# Mutating a minibinder against a glyoxalase-like protein

The target is a glyoxalase-like domain-containing protein from Actinomycetes.

Target sequence: MEVEVQVAFDCTDPQRLAEFWAEAIAGYAFPAPPDGYLSWESWADGEDIPEEDRNAMRVLLDQHGKRPTLYFQRVPETKATKNRLHLDVKISNGLSGEERKNRIEEEVARLMELGATVVERRTPPELWVVMADVEGNEFCVV

Starting binder: QLTPLKLSVIKLRYYLRDPMEKYGVDYFDEEGMDEFMRKFLDDEEMEEYMEAMDNEDAKTARKYFRILRKRLREEEEQ

Co-folded model of the target and the binder:
């Protein structure tokens, strides 16, 4: 039996961070609530969950069932230093030269509109861009 | 495979963290909710609950989540 791998973000605001990543990587989405509920909020109302506990965690699922589940769990600690693990968002496969550069810069601009920031651009031997998500987690656009 | 009903159980474990720990159940354990339910449900109730989870029967599962919380409240108040 193969061991499954998933990615967990420790974060301050699971809803906000999950919303960013749902828009940043195509094909990830919030799962539907159980049958009988129109929303996760109506589920939480029906289960009498206190408001302060409703943002304890979020999950994004790959809509094709192939890529790892993304978990977002609230922790009391804030980020203090650079992360020593990061995601590579690969959007330029099969492109080279000016086409590749244009695709990467287009994606960087889109991610900035979602609230990400540029940390560093690296050019040799080819362009890739280090960005930070809305909670400051570093990731690369390549 | 993570279904909507299974995700609701994960959310409940985060919410029920303190009482689960008080009763000696690790809320991080994937079997933790089943272990916790066994402390408050009899064998027949537990069988119905587990069947509901296997069949994605959210209505029946919700019935037992409410029974759990009621019996937990009753035991802690008395």
């Amino acid at each position: 039996m193969e061991v499954e791998v998933q990615v967990a973000f420790d974060c301050t605001d699971p809803q906000r961070l999950a919303e960013f990543w749902a828009e940043a990587i195509a094909g990830y989405a919030f799962p539907a609530p159980p049958d009988g509920y129109l929303s996760w909020e109506s589920w939480a109302d029906g289960e009498d969950i206190p408001e302060e506990d409703r943002n304890a965690m979020r999950v994004l699922l790959d809509q094709h069932g192939k890529r790892p589940t993304l978990y977002f769990q609230r922790v009391p600690e804030t980020k203090a230093t650079k992360n020593r693990l990061h995601l590579d968002v690969k959007i330029s496969n099969g492109l080279s030269g000016e086409e590749r550069k244009n695709r990467i810069e287009e994606e960087v601009a889109r991610l900035m509109e979602l609230g990400a920031t540029v940390v560093e651009r690296r050019t040799p031997p080819e362009l890739w861009v280090v960005m930070a998500d809305v909670e400051g987690n570093e990731f690369c656009v390549v | 495979q993570l279904t909507p009903l299974k995700l609701s159980v994960i959310k409940l474990r985060y919410y029920l963290r303190d009482p689960m720990e008080k009763y000696g159940v690790d809320y991080f354990d994937e079997e933790g909710m089943d272990e916790f339910m066994r402390k408050f449900l009899d064998d027949e109730e537990m069988e119905e609950y587990m069947e509901a989870m296997d069949n994605e029967d959210a209505k029946t599962a919700r019935k037992y989540f409410r029974i759990l919380r009621k019996r937990l409240r009753e035991e802690e108040e008395q």

All structures and outcomes here are computed predictions, untested by experiment.

## Trial 1

Problem: The binder's Lys11, in helix 1, rests on target Trp40 and Trp43, near the like-charged Arg58. Is Lys11 to Phe better, worse or the same for binding?

Solution: About the same, as predicted, so the starting design remains the current lead. Phe keeps both tryptophan contacts and adds target Met57, suggesting that either a ring or lysine's hydrocarbon stem can serve in this design.

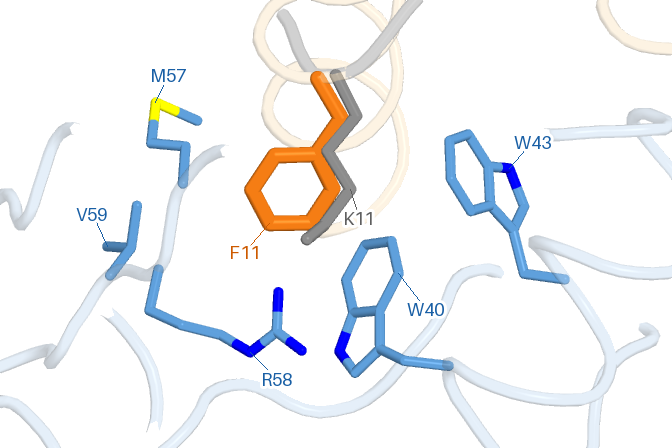
Lys11 to Phe near target Trp40, Trp43, Met57 and Arg58, with the old side chain gray, the new one orange and target residues blue. Only one of the repeated predictions is pictured each time, with dashes for its possible hydrogen bonds; only those that persist from model to model count as bonds in the text.

## Trial 2

Problem: In helix 1, Leu12 touches target Trp43, while Tyr15 lies against target Ile49, Pro50 and Asp53. How would you characterise Leu12 to Ala with Tyr15 to Ala?

Solution: Favourable: predicted binding improves, and this becomes the current lead. The alanines keep those contacts except Pro50, and binder Asp18 gains a salt bridge to target Arg74. Less bulk may let the helix settle differently, though neither mutation can be credited alone.

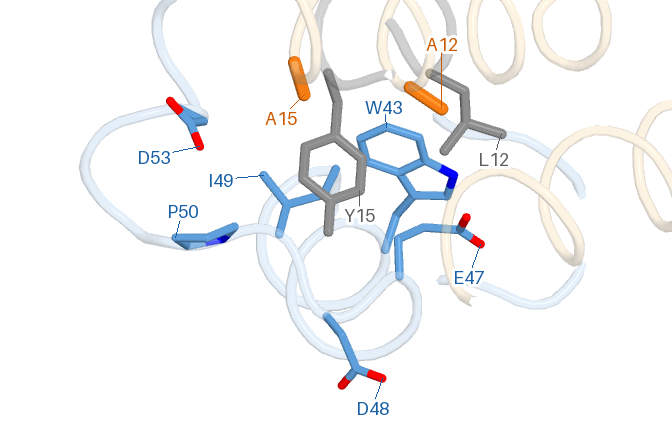
Leu12 to Ala and Tyr15 to Ala near target Trp43, Ile49, Pro50 and Asp53.

## Trial 3

Problem: The binder's Ala58, in helix 4, has no lasting target contact. Would Ala58 to Gln hurt binding?

Solution: Yes, it is predicted to hurt, and is dropped. Gln makes no lasting contact either, leaving the loss unexplained.

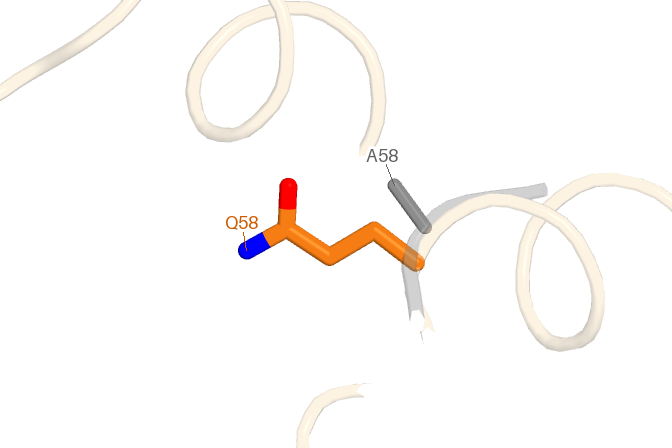
Ala58 to Gln, with no target residue close enough to draw.

## Trial 4

Problem: Lys11 still lies on target Trp40 and Trp43. What is Lys11 to Trp likely to do to binding?

Solution: Likely diminish it, so Lys stays. The model cannot place this variant reliably; the double ring may be too bulky here.

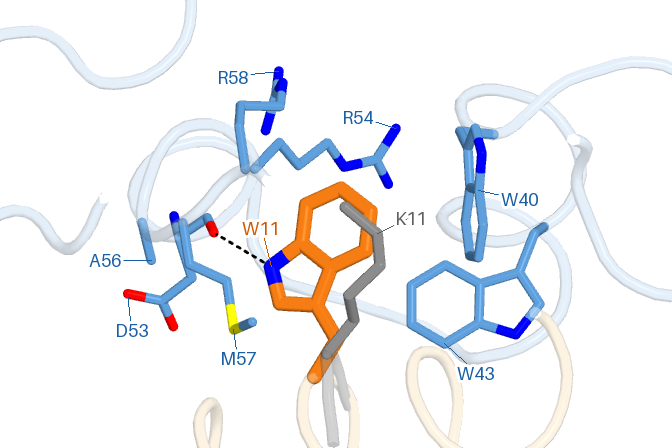
Lys11 to Trp near target Trp40, Trp43, Met57 and Arg58.

## Trial 5

Problem: In helix 1, Pro4 touches target Pro34, while Tyr14 contacts target Met57 and hydrogen-bonds to Gln73. Is Pro4 to Ser with Tyr14 to Arg better, worse or the same?

Solution: Far worse in the prediction, and both are discarded. No dependable binding arrangement emerges. Two rings give way to more polar side chains, and either loss could be responsible.

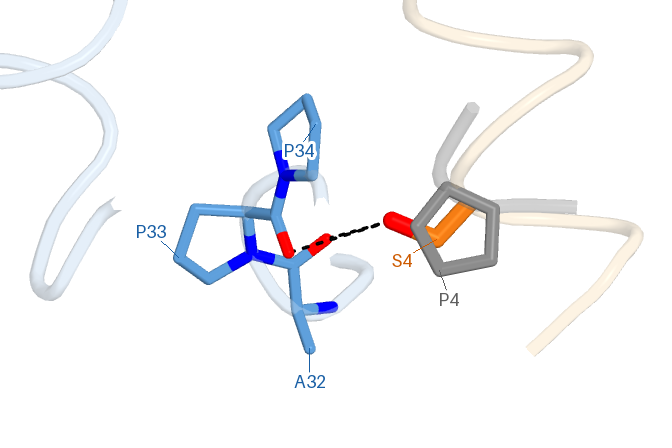
Pro4 to Ser near target Ala32, Pro33 and Pro34.

## Trial 6

Problem: Arg69, in helix 4, hydrogen-bonds to the backbone of target Glu47 and leans on Ile49. What effect does Arg69 to Ser have?

Solution: Strongly unfavourable: predicted binding suffers, so Arg stays. The binder's placement becomes uncertain, probably because Ser is too short to reach this target patch.

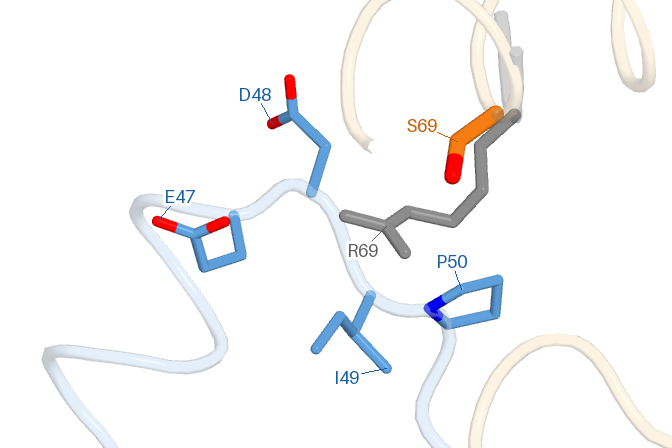
Arg69 to Ser, overlaid on the earlier pose, near target Glu47 and Ile49.

## Trial 7

Problem: In helix 1, Leu5 grazes target Pro34 and Ala12 touches target Trp43. Would Leu5 to Phe with Ala12 to Phe hurt binding?

Solution: No, the pair should help, and this becomes the current lead. Phe5 only brushes Pro34, and Phe12 skims target Trp43, Glu47 and Ile49. The gain may be indirect, since binder Arg17 now forms a salt bridge with target Asp53.

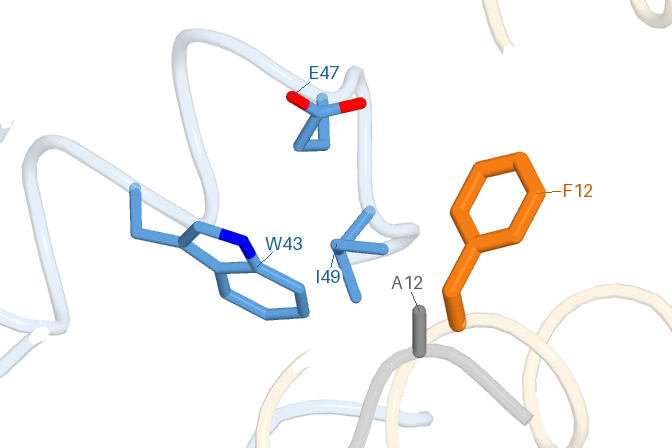
Ala12 to Phe near target Trp43, Glu47 and Ile49.

## Trial 8

Problem: Arg62, in helix 4, touches and hydrogen-bonds to target Tyr37 and forms a salt bridge with target Glu47. What is Arg62 to Phe likely to do?

Solution: Likely diminish binding sharply, so the lead stands. Phe contacts target Trp43 and Glu47, and binder Arg66 takes up a bridge to Glu47. Apparently this does not repay the lost polar bonds in this design.

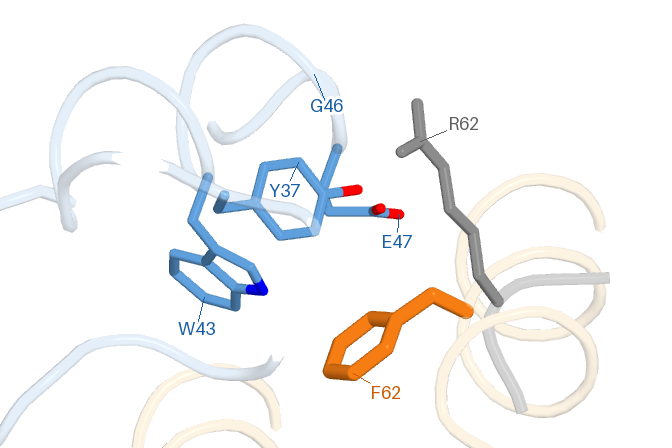
Arg62 to Phe near target Tyr37, Trp43 and Glu47.

## Trial 9

Problem: Phe12 makes only glancing contact with target Trp43, Glu47 and Ile49. Is Phe12 to Ile better, worse or the same?

Solution: Better, by prediction, and Ile is carried forward. It sits firmly against Trp43 and Glu47, suggesting that a compact hydrophobic side chain fits more snugly than a ring. Binder Arg62 also trades its packing on target Tyr37 for Glu47.

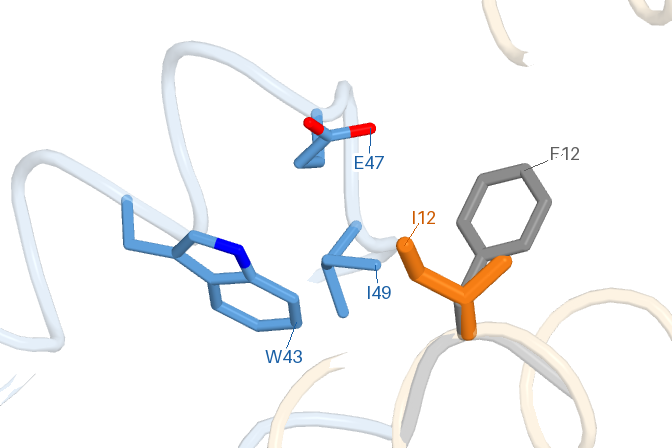
Phe12 to Ile near target Trp43, Glu47 and Ile49.

## Trial 10

Problem: Phe5 brushes target Pro34, and Arg62 now rests against target Gly46 and Glu47. How would you characterise Phe5 to Thr with Arg62 to Asn?

Solution: Strongly unfavourable for predicted binding; neither is kept. The model finds no convincing placement, perhaps because these short polar side chains cover too little surface.

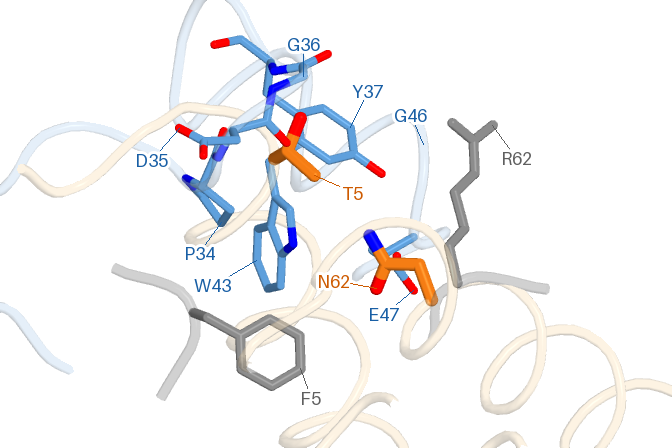
Phe5 to Thr and Arg62 to Asn, overlaid on the earlier pose, near target Pro34, Tyr37 and Glu47.

## Trial 11

Problem: Phe5 grazes target Pro34, while Ile12 sits against target Trp43 and Glu47. Would Phe5 to Ser with Ile12 to Thr hurt?

Solution: Yes, it is predicted to hurt badly, and the lead stands. Ser5 loses steady contact, Thr12 only skims its partners, and the binder shifts. Lost hydrophobic surface at either position could explain this.

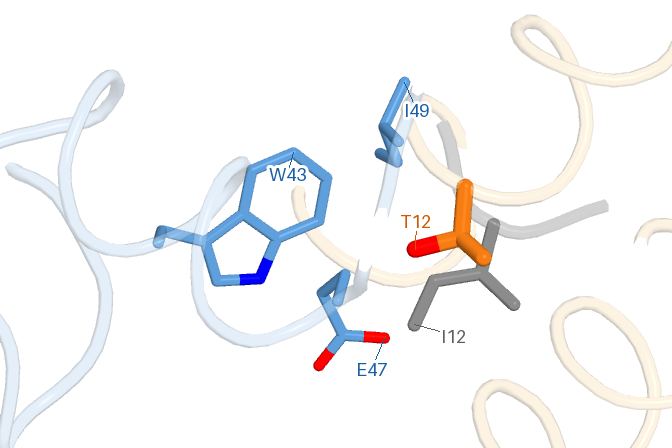
Ile12 to Thr near target Trp43, Glu47 and Ile49.

## Trial 12

Problem: In the current lead, which carries Ile12, Arg62 lies against target Gly46 and Glu47. What is Arg62 to Phe likely to do here?

Solution: Likely enhance binding, and this becomes the current lead. Phe nestles among target Pro34, Tyr37, Trp43 and Glu47, while binder Arg66 bridges to Glu47. Only position 12 differs from trial 8, so Ile probably leaves the ring more room, and Arg62 has fewer polar bonds to lose.

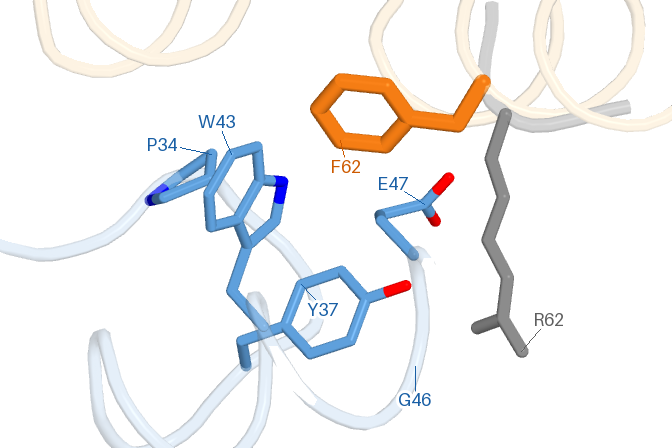
Arg62 to Phe near target Pro34, Tyr37, Trp43 and Glu47.

## Trial 13

Problem: Lys11 still rests on target Trp40 and Trp43, near Arg58. On this lead, is Lys11 to Phe better, worse or the same?

Solution: Far worse, the model predicts, so Lys stays. Phe contacts target Trp43, Arg54 and Met57 but leaves Trp40, and binder Arg17 loses its bridge to target Asp53. The ring tolerated in trial 1 seems not to suit the remodelled interface.

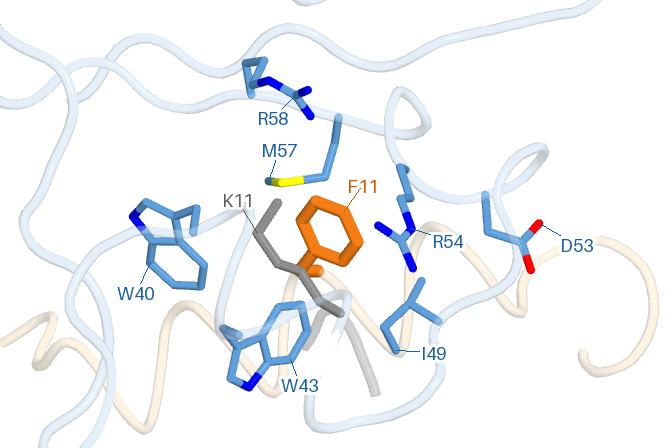
Lys11 to Phe near target Trp40, Trp43, Arg54 and Met57.

## Trial 14

Problem: Leu7, in helix 1, is seated against target Trp40 and Val59. What effect does Leu7 to Val have?

Solution: Strongly unfavourable: predicted binding suffers, and Leu stays. Val keeps both partners and adds target Pro31, but binder Leu2 loses Val59, and binder Tyr14 swaps target Asp53 and Ala56 for Gln73. The shorter side chain may reseat the helix.

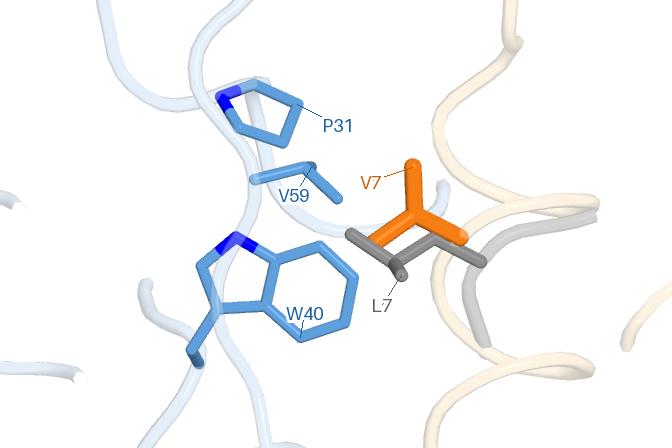
Leu7 to Val near target Pro31, Trp40 and Val59.

## Trial 15

Problem: Leu7 touches target Trp40 and Val59, while Arg69 holds target Glu47 through packing, a salt bridge and a backbone hydrogen bond. Would Leu7 to Asn with Arg69 to Gly hurt?

Solution: Yes, severely in the prediction, and both are dropped. No reliable pose remains. Asn brings polarity to a hydrophobic patch and Gly has no side chain to reach Glu47; either could suffice.

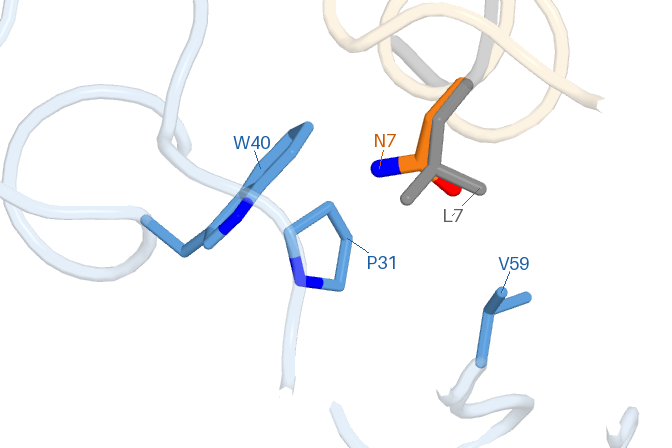
Leu7 to Asn, overlaid on the earlier pose, near target Pro31, Trp40 and Val59.

## Trial 16

Problem: Lys11 contacts target Trp40 and Trp43 near Arg58, and Ile12 touches Trp43. What is Lys11 to Glu with Ile12 to Val likely to do?

Solution: Likely diminish binding greatly, so the lead stands. The binder cannot be placed with confidence. Glu could in principle attract Arg58, but both mutations remove hydrocarbon beside the tryptophans, which may matter more.

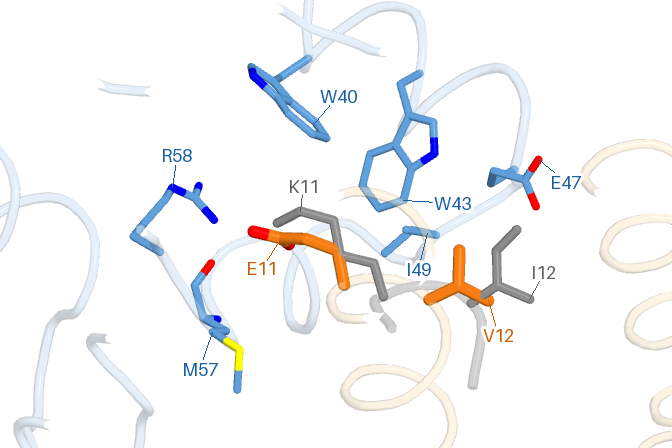
Lys11 to Glu and Ile12 to Val near target Trp40, Trp43 and Arg58.

## Trial 17

Problem: Phe28, in a binder loop, makes no sustained target contact. Is Phe28 to Arg better, worse or the same?

Solution: About the same in the prediction, so Phe stays. Arg also lies clear of the target, which probably explains the indifference.

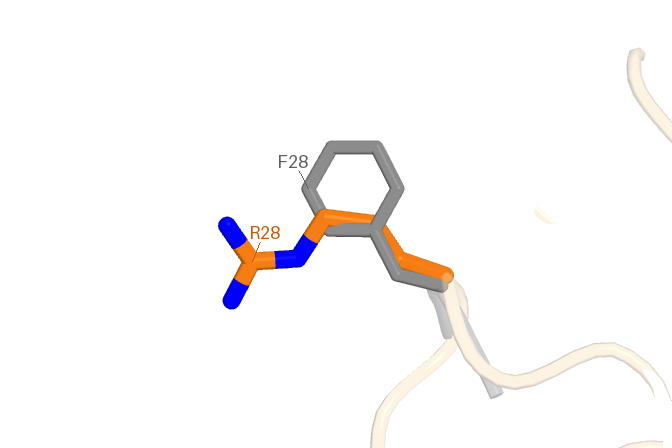
Phe28 to Arg, with no target residue close enough to draw.

## Trial 18

Problem: Leu7 rests on target Trp40 and Val59, and Ala58 now grazes target Asp35. How would you characterise Leu7 to Val with Ala58 to Gln?

Solution: Unfavourable: predicted binding suffers, and neither is kept. Val again adds target Pro31 while binder Leu2 loses Val59. Gln hydrogen-bonds to the backbone of Asp35, which may explain why the loss is milder than with Val alone.

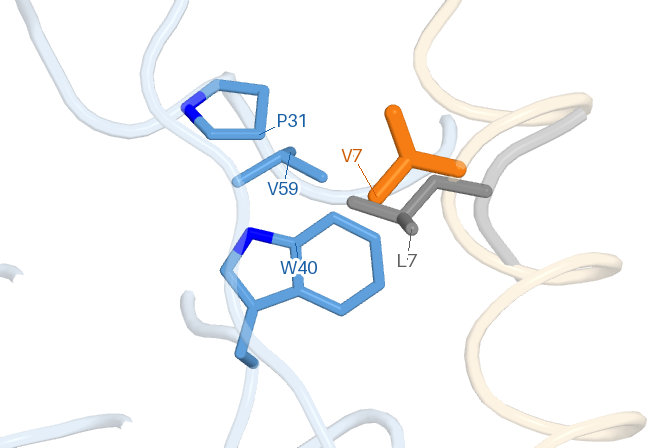
Leu7 to Val near target Pro31, Trp40 and Val59.

## Trial 19

Problem: Ser8, in helix 1, sits against target Trp40 and Trp43. Would Ser8 to Ala hurt?

Solution: No, likely no real effect, and Ser stays. Ala keeps both contacts, suggesting that the hydroxyl is dispensable.

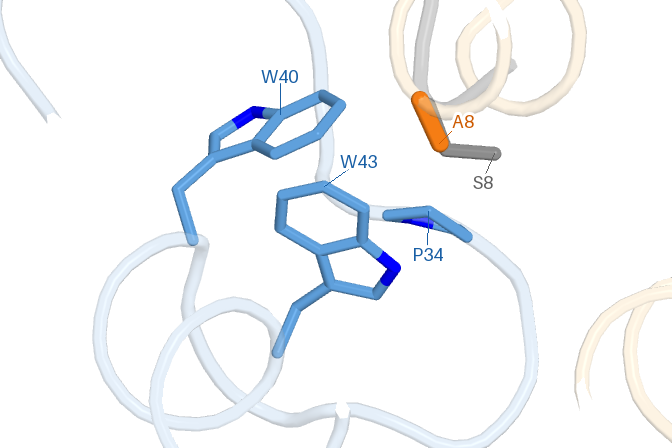
Ser8 to Ala near target Pro34, Trp40 and Trp43.

## What the predictions favor

The best design comes from trial 12 and is predicted to bind far better than the start, with a confidently modelled interface. It carries Leu5 to Phe, Leu12 to Ile, Tyr15 to Ala and Arg62 to Phe.

Final sequence: QLTPFKLSVIKIRYALRDPMEKYGVDYFDEEGMDEFMRKFLDDEEMEEYMEAMDNEDAKTAFKYFRILRKRLREEEEQ

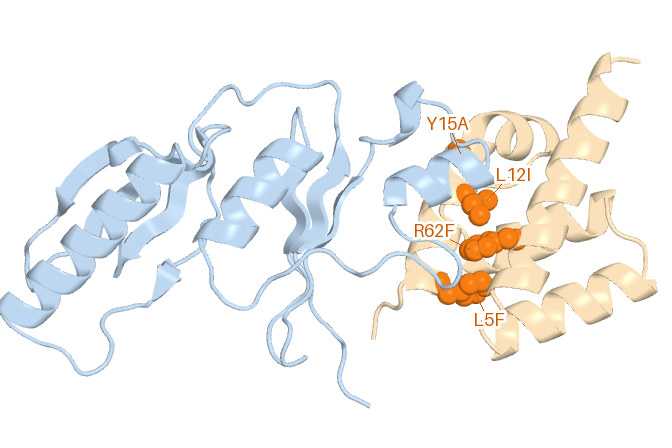
The final complex, with the target pale blue, the binder pale orange and the changed side chains as orange spheres.

The predictions favor a binder helix that covers target Trp40 and Trp43 with closely fitted side chains: Leu at 7, a small Ser or Ala at 8, the long, flexible Lys at 11, and Ile at 12. Binder Pro4 and Tyr14 flank this patch, meeting target Pro34 and Met57 respectively. From helix 4, Phe62 fits among target Pro34, Tyr37 and Trp43, a gain seen with Ile at 12 but not with Phe. Arginines supply the salt bridges, with binder Arg17 reaching target Asp53, and binder Arg66 and Arg69 reaching target Glu47.

The predictions discourage shortening the binder's Leu7 or Arg69, putting a ring at 11 in the final design, and placing small polar residues at 5 together with 12 or 62.